The target is a bacterial putative RNA-binding protein.

Target sequence: MTQRKPLSPTQRKHLKGLAHALKPMVMVGKEGVTESVVTAADEVLATQELIKVRFQEFKEQRNELSEELAERANAHLVGIIGHMATLYRPHANPDKRKIRLPKA

Starting nanobody, numbered sequentially: QVKLQQSGGGLVQPGGSLRLSCAASESISRFLRVGWYRQAPGNQRELVATIYRFGIKEYADSVKGRFTISRDNAKNTVYLQMNNLEPGDTAVYYCNLRRFNSYGDPVDYWGQGTQVTVSS

All structures and effects on binding described here are a model's predictions, not measurements.

## Arg98Phe + Asp105Asn

This pair of CDR3 mutations gives a large predicted loss against the starting nanobody, our first baseline. The binder's Arg98 forms a salt bridge with target Glu71, while its Asp105 pairs with target Arg12 and rests against Pro6. Both charges disappear, and the model can no longer place the nanobody confidently. Either mutation could be responsible.

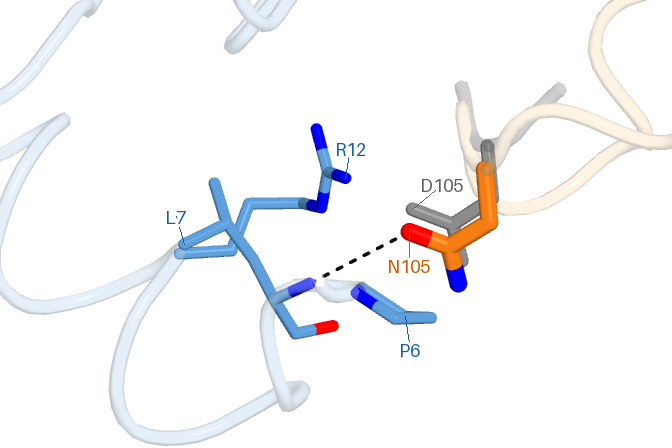
Asp105Asn beside target Pro6, Leu7 and Arg12, with the old side chain gray, the new one orange and target residues blue. Throughout, dashed lines are the polar contacts of just the one model drawn; the text follows the consensus of the predictions, so the two can differ.

## Glu58Tyr + Phe100Tyr

The double tyrosine variant badly underperforms in silico and has no reliable pose. Binder Glu58 gives up its salt bridge to target Arg72, and Phe100, which lies against target Glu67 and Leu77, acquires a hydroxyl. The two effects cannot be separated here.

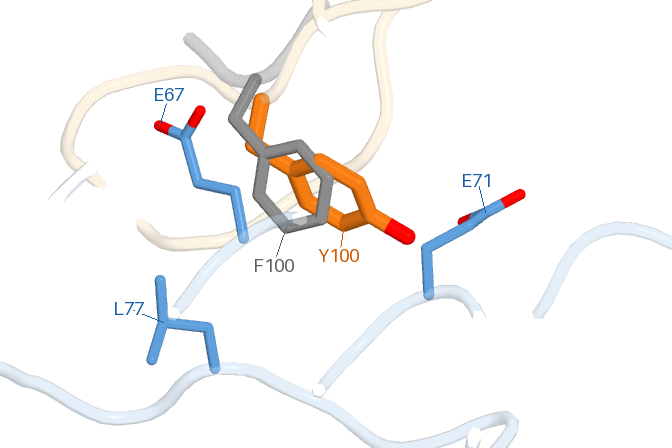
Phe100Tyr, overlaid on the baseline pose, with target Glu67, Glu71 and Leu77.

## Pro106His

Histidine here is expected to hurt considerably. Binder Pro106 makes a backbone hydrogen bond with target Gln3, and the variant has no dependable placement to compare with it. That backbone contact alone does not explain the loss.

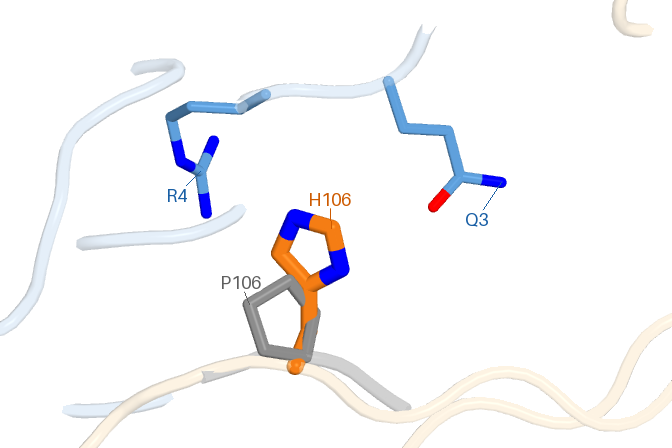
Pro106His with target Gln3 and Arg4.

## Asp108Glu

By the model, this variant is far less likely to bind. Binder Asp108 only grazes target Gln3, and glutamate keeps the charge while adding one methylene. The pose still becomes uncertain, for reasons the contacts do not reveal.

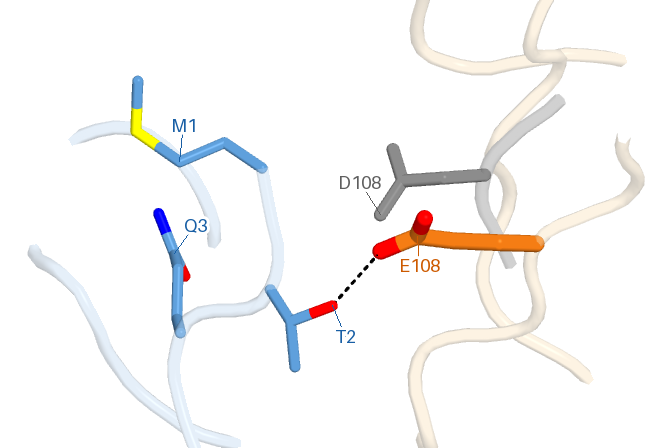
Asp108Glu near target Met1, Thr2 and Gln3.

## Leu32Phe + Gly104Asp

Together these mutations bring a steep predicted loss. Leu32, in the binder's CDR1, nestles against Glu67, Glu68 and Glu71 on a target helix, while binder Gly104 skims target Arg12 and Leu77. No clear binding mode remains. The larger ring may crowd the helix, or replacing glycine may restrict CDR3.

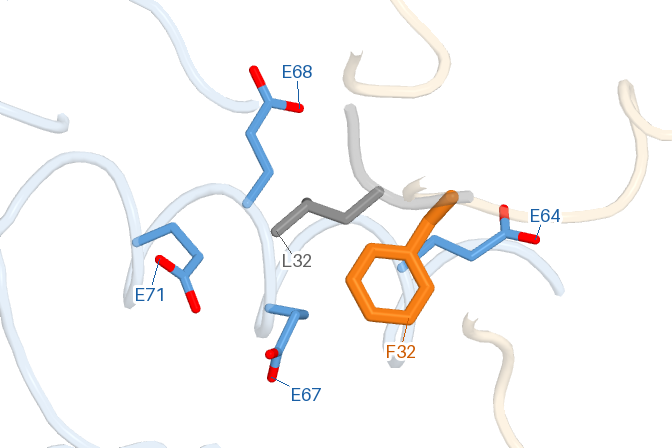
Leu32Phe with target Glu64, Glu67, Glu68 and Glu71.

## Phe54Tyr

One added hydroxyl makes the nanobody underperform severely in silico. Phe54, in CDR2, sits against Gln61, Glu64 and Leu65 of the target helix, whereas the tyrosine variant cannot be docked with confidence. This patch plausibly suits a nonpolar ring and offers a hydroxyl too little room or no partner.

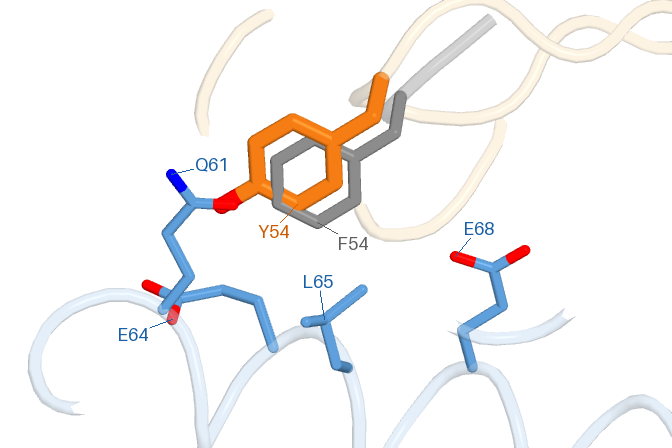
Phe54Tyr with target Gln61, Glu64, Leu65 and Glu68.

## Tyr52Phe + Arg98Asn

A large predicted loss follows from this pair. Binder Tyr52 leans on target Glu68 and Arg72, and phenylalanine keeps its ring but drops the hydroxyl. Asparagine at 98 cannot reproduce the salt bridge to target Glu71. Either change might explain why the model finds no convincing complex.

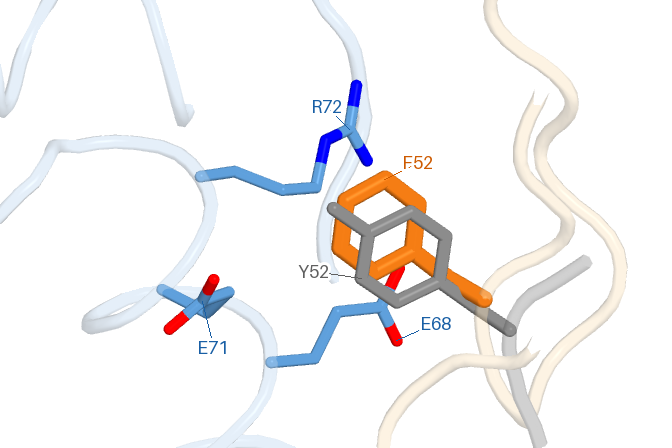
Tyr52Phe with target Glu68, Glu71 and Arg72.

## Tyr52Arg

Arginine leaves predicted binding essentially unchanged, so the baseline keeps tyrosine. The new side chain still lies against target Glu68 and Arg72 and adds salt bridges to Glu68 and Glu71. However, it brings positive charge close to Arg72. Binder Leu32 also loses its packing against target Glu67 and Glu68, as does binder Phe54 against target Gln61. Benefits and costs appear to cancel.

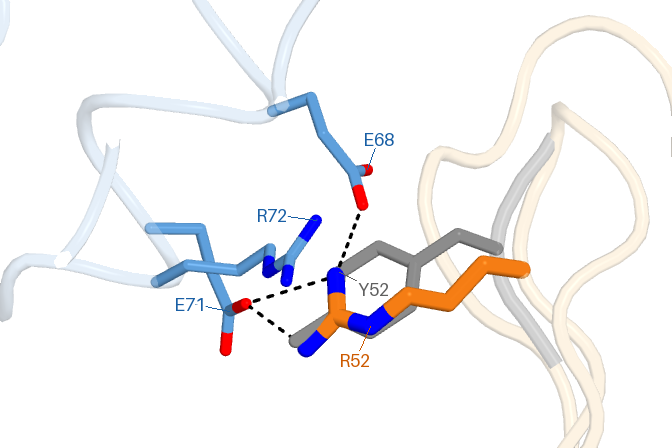
Tyr52Arg with target Glu68, Glu71 and Arg72.

## Arg98His

On its own, this mutation is expected to hurt badly. Histidine is shorter than arginine and mostly neutral, making it a poor partner for target Glu71, and the pose is unresolved. Like the phenylalanine and asparagine variants, but with no second mutation involved, it suggests that binder position 98 needs reach and positive charge.

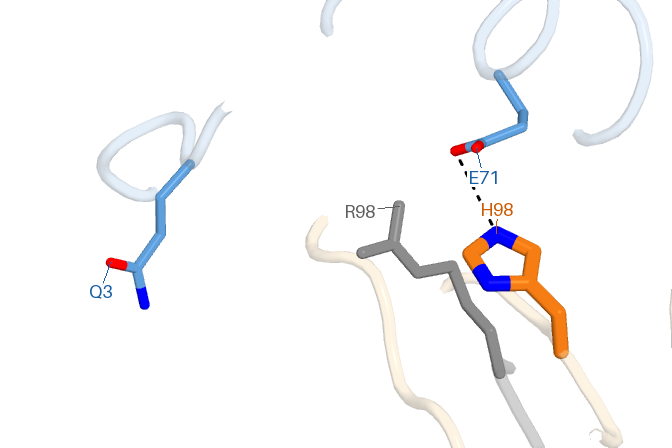
Arg98His with target Gln3 and Glu71.

## Tyr103Glu + Asp105Leu

This variant falls far below the baseline in silico. Both original binder residues engage target Arg12, Tyr103 through a backbone hydrogen bond and Asp105 through a salt bridge. Leucine cannot form that bridge, and without a trustworthy pose there is no sign that the new glutamate takes over.

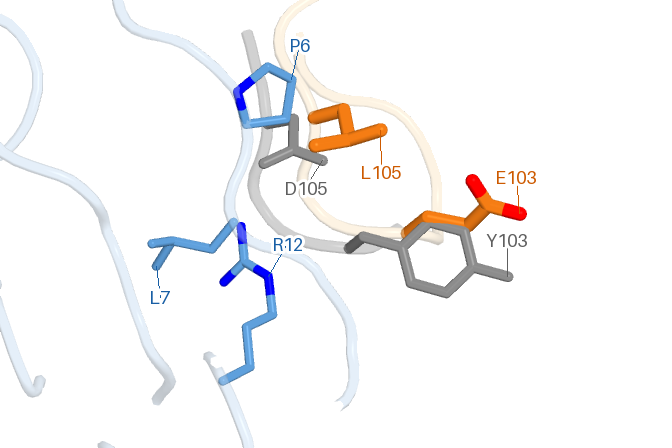
Tyr103Glu + Asp105Leu, overlaid on the baseline pose, with target Pro6, Leu7 and Arg12.

## Arg53Ser + Asp105Glu

The model rates this combination much less likely to bind. Serine removes the salt bridge from binder Arg53 to target Glu64, while glutamate lengthens the acid facing target Arg12. Placement becomes unreliable, perhaps through the lost charge, the altered reach or both.

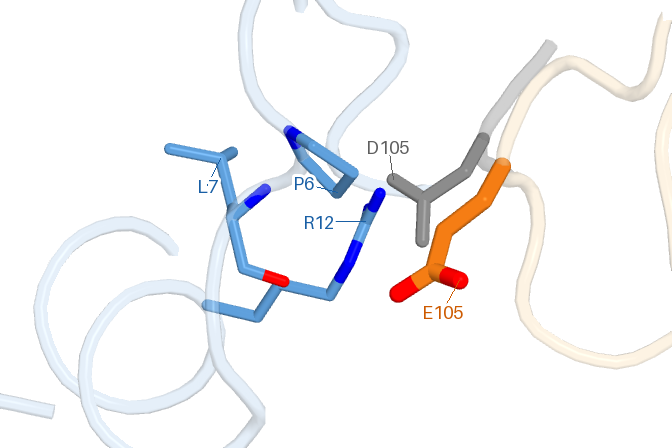
Asp105Glu, overlaid on the baseline pose, with target Pro6, Leu7 and Arg12.

## Ile56Thr

This CDR2 mutation yields a predicted gain and joins the baseline. Both isoleucine and threonine only brush target Glu68 and Arg72, so the contacts offer no direct explanation. A smaller, more polar side chain may be more comfortable beside these charged residues.

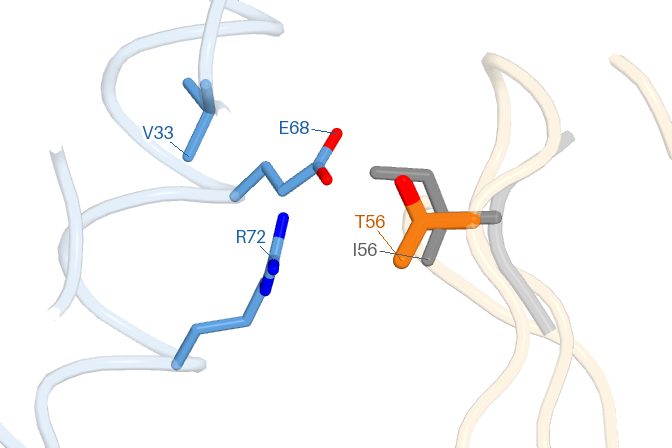
Ile56Thr with target Val33, Glu68 and Arg72.

## Arg53Glu + Asp105Ser

Against the new baseline, the pair produces a large predicted loss. Reversing the charge at binder position 53 would put an acid beside target Glu64, and serine at 105 cannot form a salt bridge with target Arg12. Repulsion is a reasonable suspect, but two mutations and an uncertain pose leave it unproven.

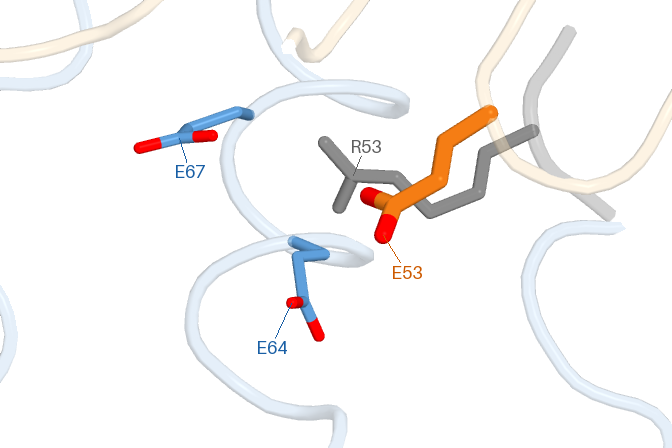
Arg53Glu with target Glu64 and Glu67.

## Arg53Lys + Arg99Pro

This variant outperforms the baseline in silico, and both mutations are carried forward. Lys53 preserves the packing and salt bridge with target Glu64. Binder position 99 has no stable target contact before or after.

Elsewhere, binder Thr56 settles against target Arg72, binder Phe100 reaches target Glu64, and binder Asn101 gains a backbone hydrogen bond with target Glu67. Proline may be reshaping CDR3, though its effect is not isolated. The bridge from binder Asp105 to target Arg12 disappears, so it seems dispensable here.

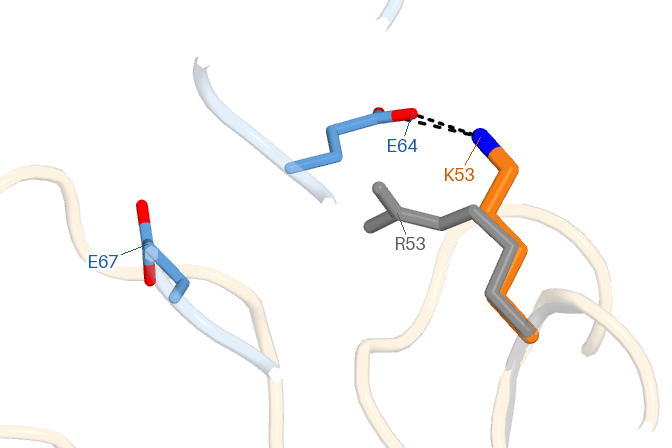
Arg53Lys with target Glu64 and Glu67.

## Pro106Tyr

Tyrosine makes no appreciable predicted difference and is not kept. In this baseline, neither residue at binder position 106 touches the target consistently. The contrast with Pro106His could reflect the different side chain or the loop's changed surroundings.

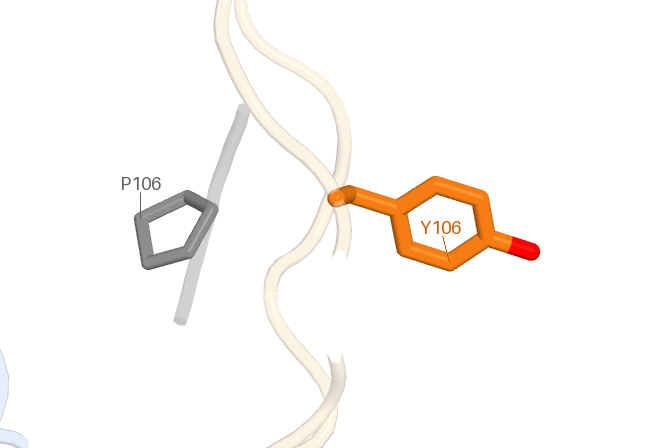
Pro106Tyr, with the baseline binder overlaid on the new pose and no target residue close enough to draw.

## Lys53Arg + Ser102Asn

These two mutations are expected to hurt, and the baseline stands. Arginine retains the salt bridge to target Glu64 but loses lysine's packing there. Asn102 keeps the backbone hydrogen bond with target Glu67, while binder Tyr103 moves from target Val78 to Ile80. The loss could arise in either loop.

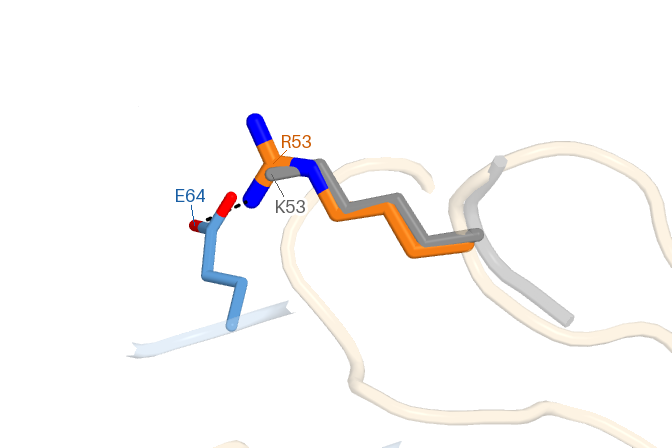
Lys53Arg with target Glu64.

## Glu58Met + Asn101Leu

By the model, this variant is more likely to bind, and it becomes the baseline. Binder Glu58 pairs with target Arg72 but also sits near target Glu35. Neutral methionine, which only grazes Arg72, sheds both the attraction and the likely repulsion. Leu101 keeps the backbone hydrogen bond with target Glu67 and adds packing against target Arg4.

The pose also shifts, so credit is hard to assign. Binder Tyr52 gains a hydrogen bond to target Glu71, and binder Arg98 moves its packing from Glu71 to Arg4 while keeping its salt bridge. Binder Thr56 no longer rests on target Arg72, and binder Tyr103 loses its backbone bond with target Arg12.

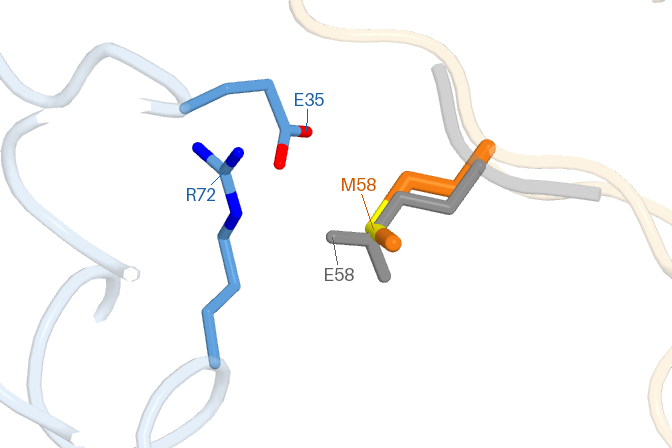
Glu58Met with target Glu35 and Arg72.

## What this target wants

The best design carries Arg53Lys + Ile56Thr + Glu58Met + Arg99Pro + Asn101Leu. It shows a large predicted gain over the start, with a confidently modelled interface.

Final sequence: QVKLQQSGGGLVQPGGSLRLSCAASESISRFLRVGWYRQAPGNQRELVATIYKFGTKMYADSVKGRFTISRDNAKNTVYLQMNNLEPGDTAVYYCNLRPFLSYGDPVDYWGQGTQVTVSS

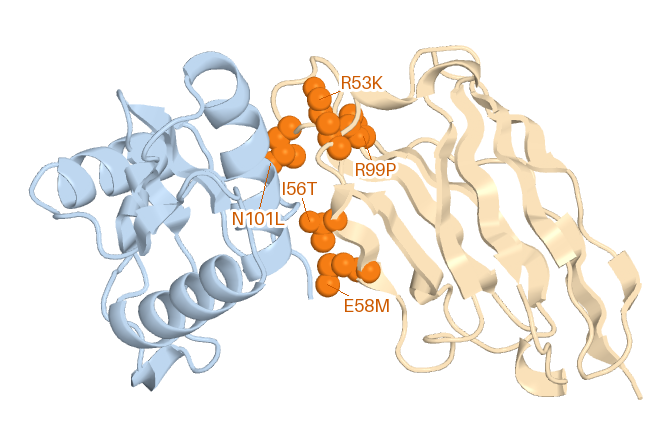
The final complex, with the target pale blue, the binder pale orange and side chains that differ from the start as orange spheres.

The predictions favor positive side chains facing the target's acidic helix: binder Lys53 for Glu64, and binder Arg33 and Arg98 for Glu71. Nonpolar and aromatic side chains fill in around them. Binder Leu32 and Tyr52 cover target Glu68 and Glu71, Phe54 meets target Gln61, Glu64 and Leu65, and Phe100 lies against target Glu64 and Glu67.

In CDR3, Leu101 and Ser102 make backbone hydrogen bonds with target Glu67. The target's loop residue Arg4 receives packing from binder Leu101, a backbone hydrogen bond with Pro106 and a salt bridge from Asp108. At the binder's rim, the model prefers threonine to isoleucine at 56, while Met58 and Pro99 are supported only as members of pairs.

The predictions argue against replacing binder Arg98, adding a hydroxyl to Phe54 or lengthening Asp108. Less certainly, since these came in pairs, they also disfavor removing the positive charge at 53 or enlarging Leu32. Extra salt bridges alone bring no assured predicted gain: the model seems to favor matching the helix's charge while preserving the packing around it.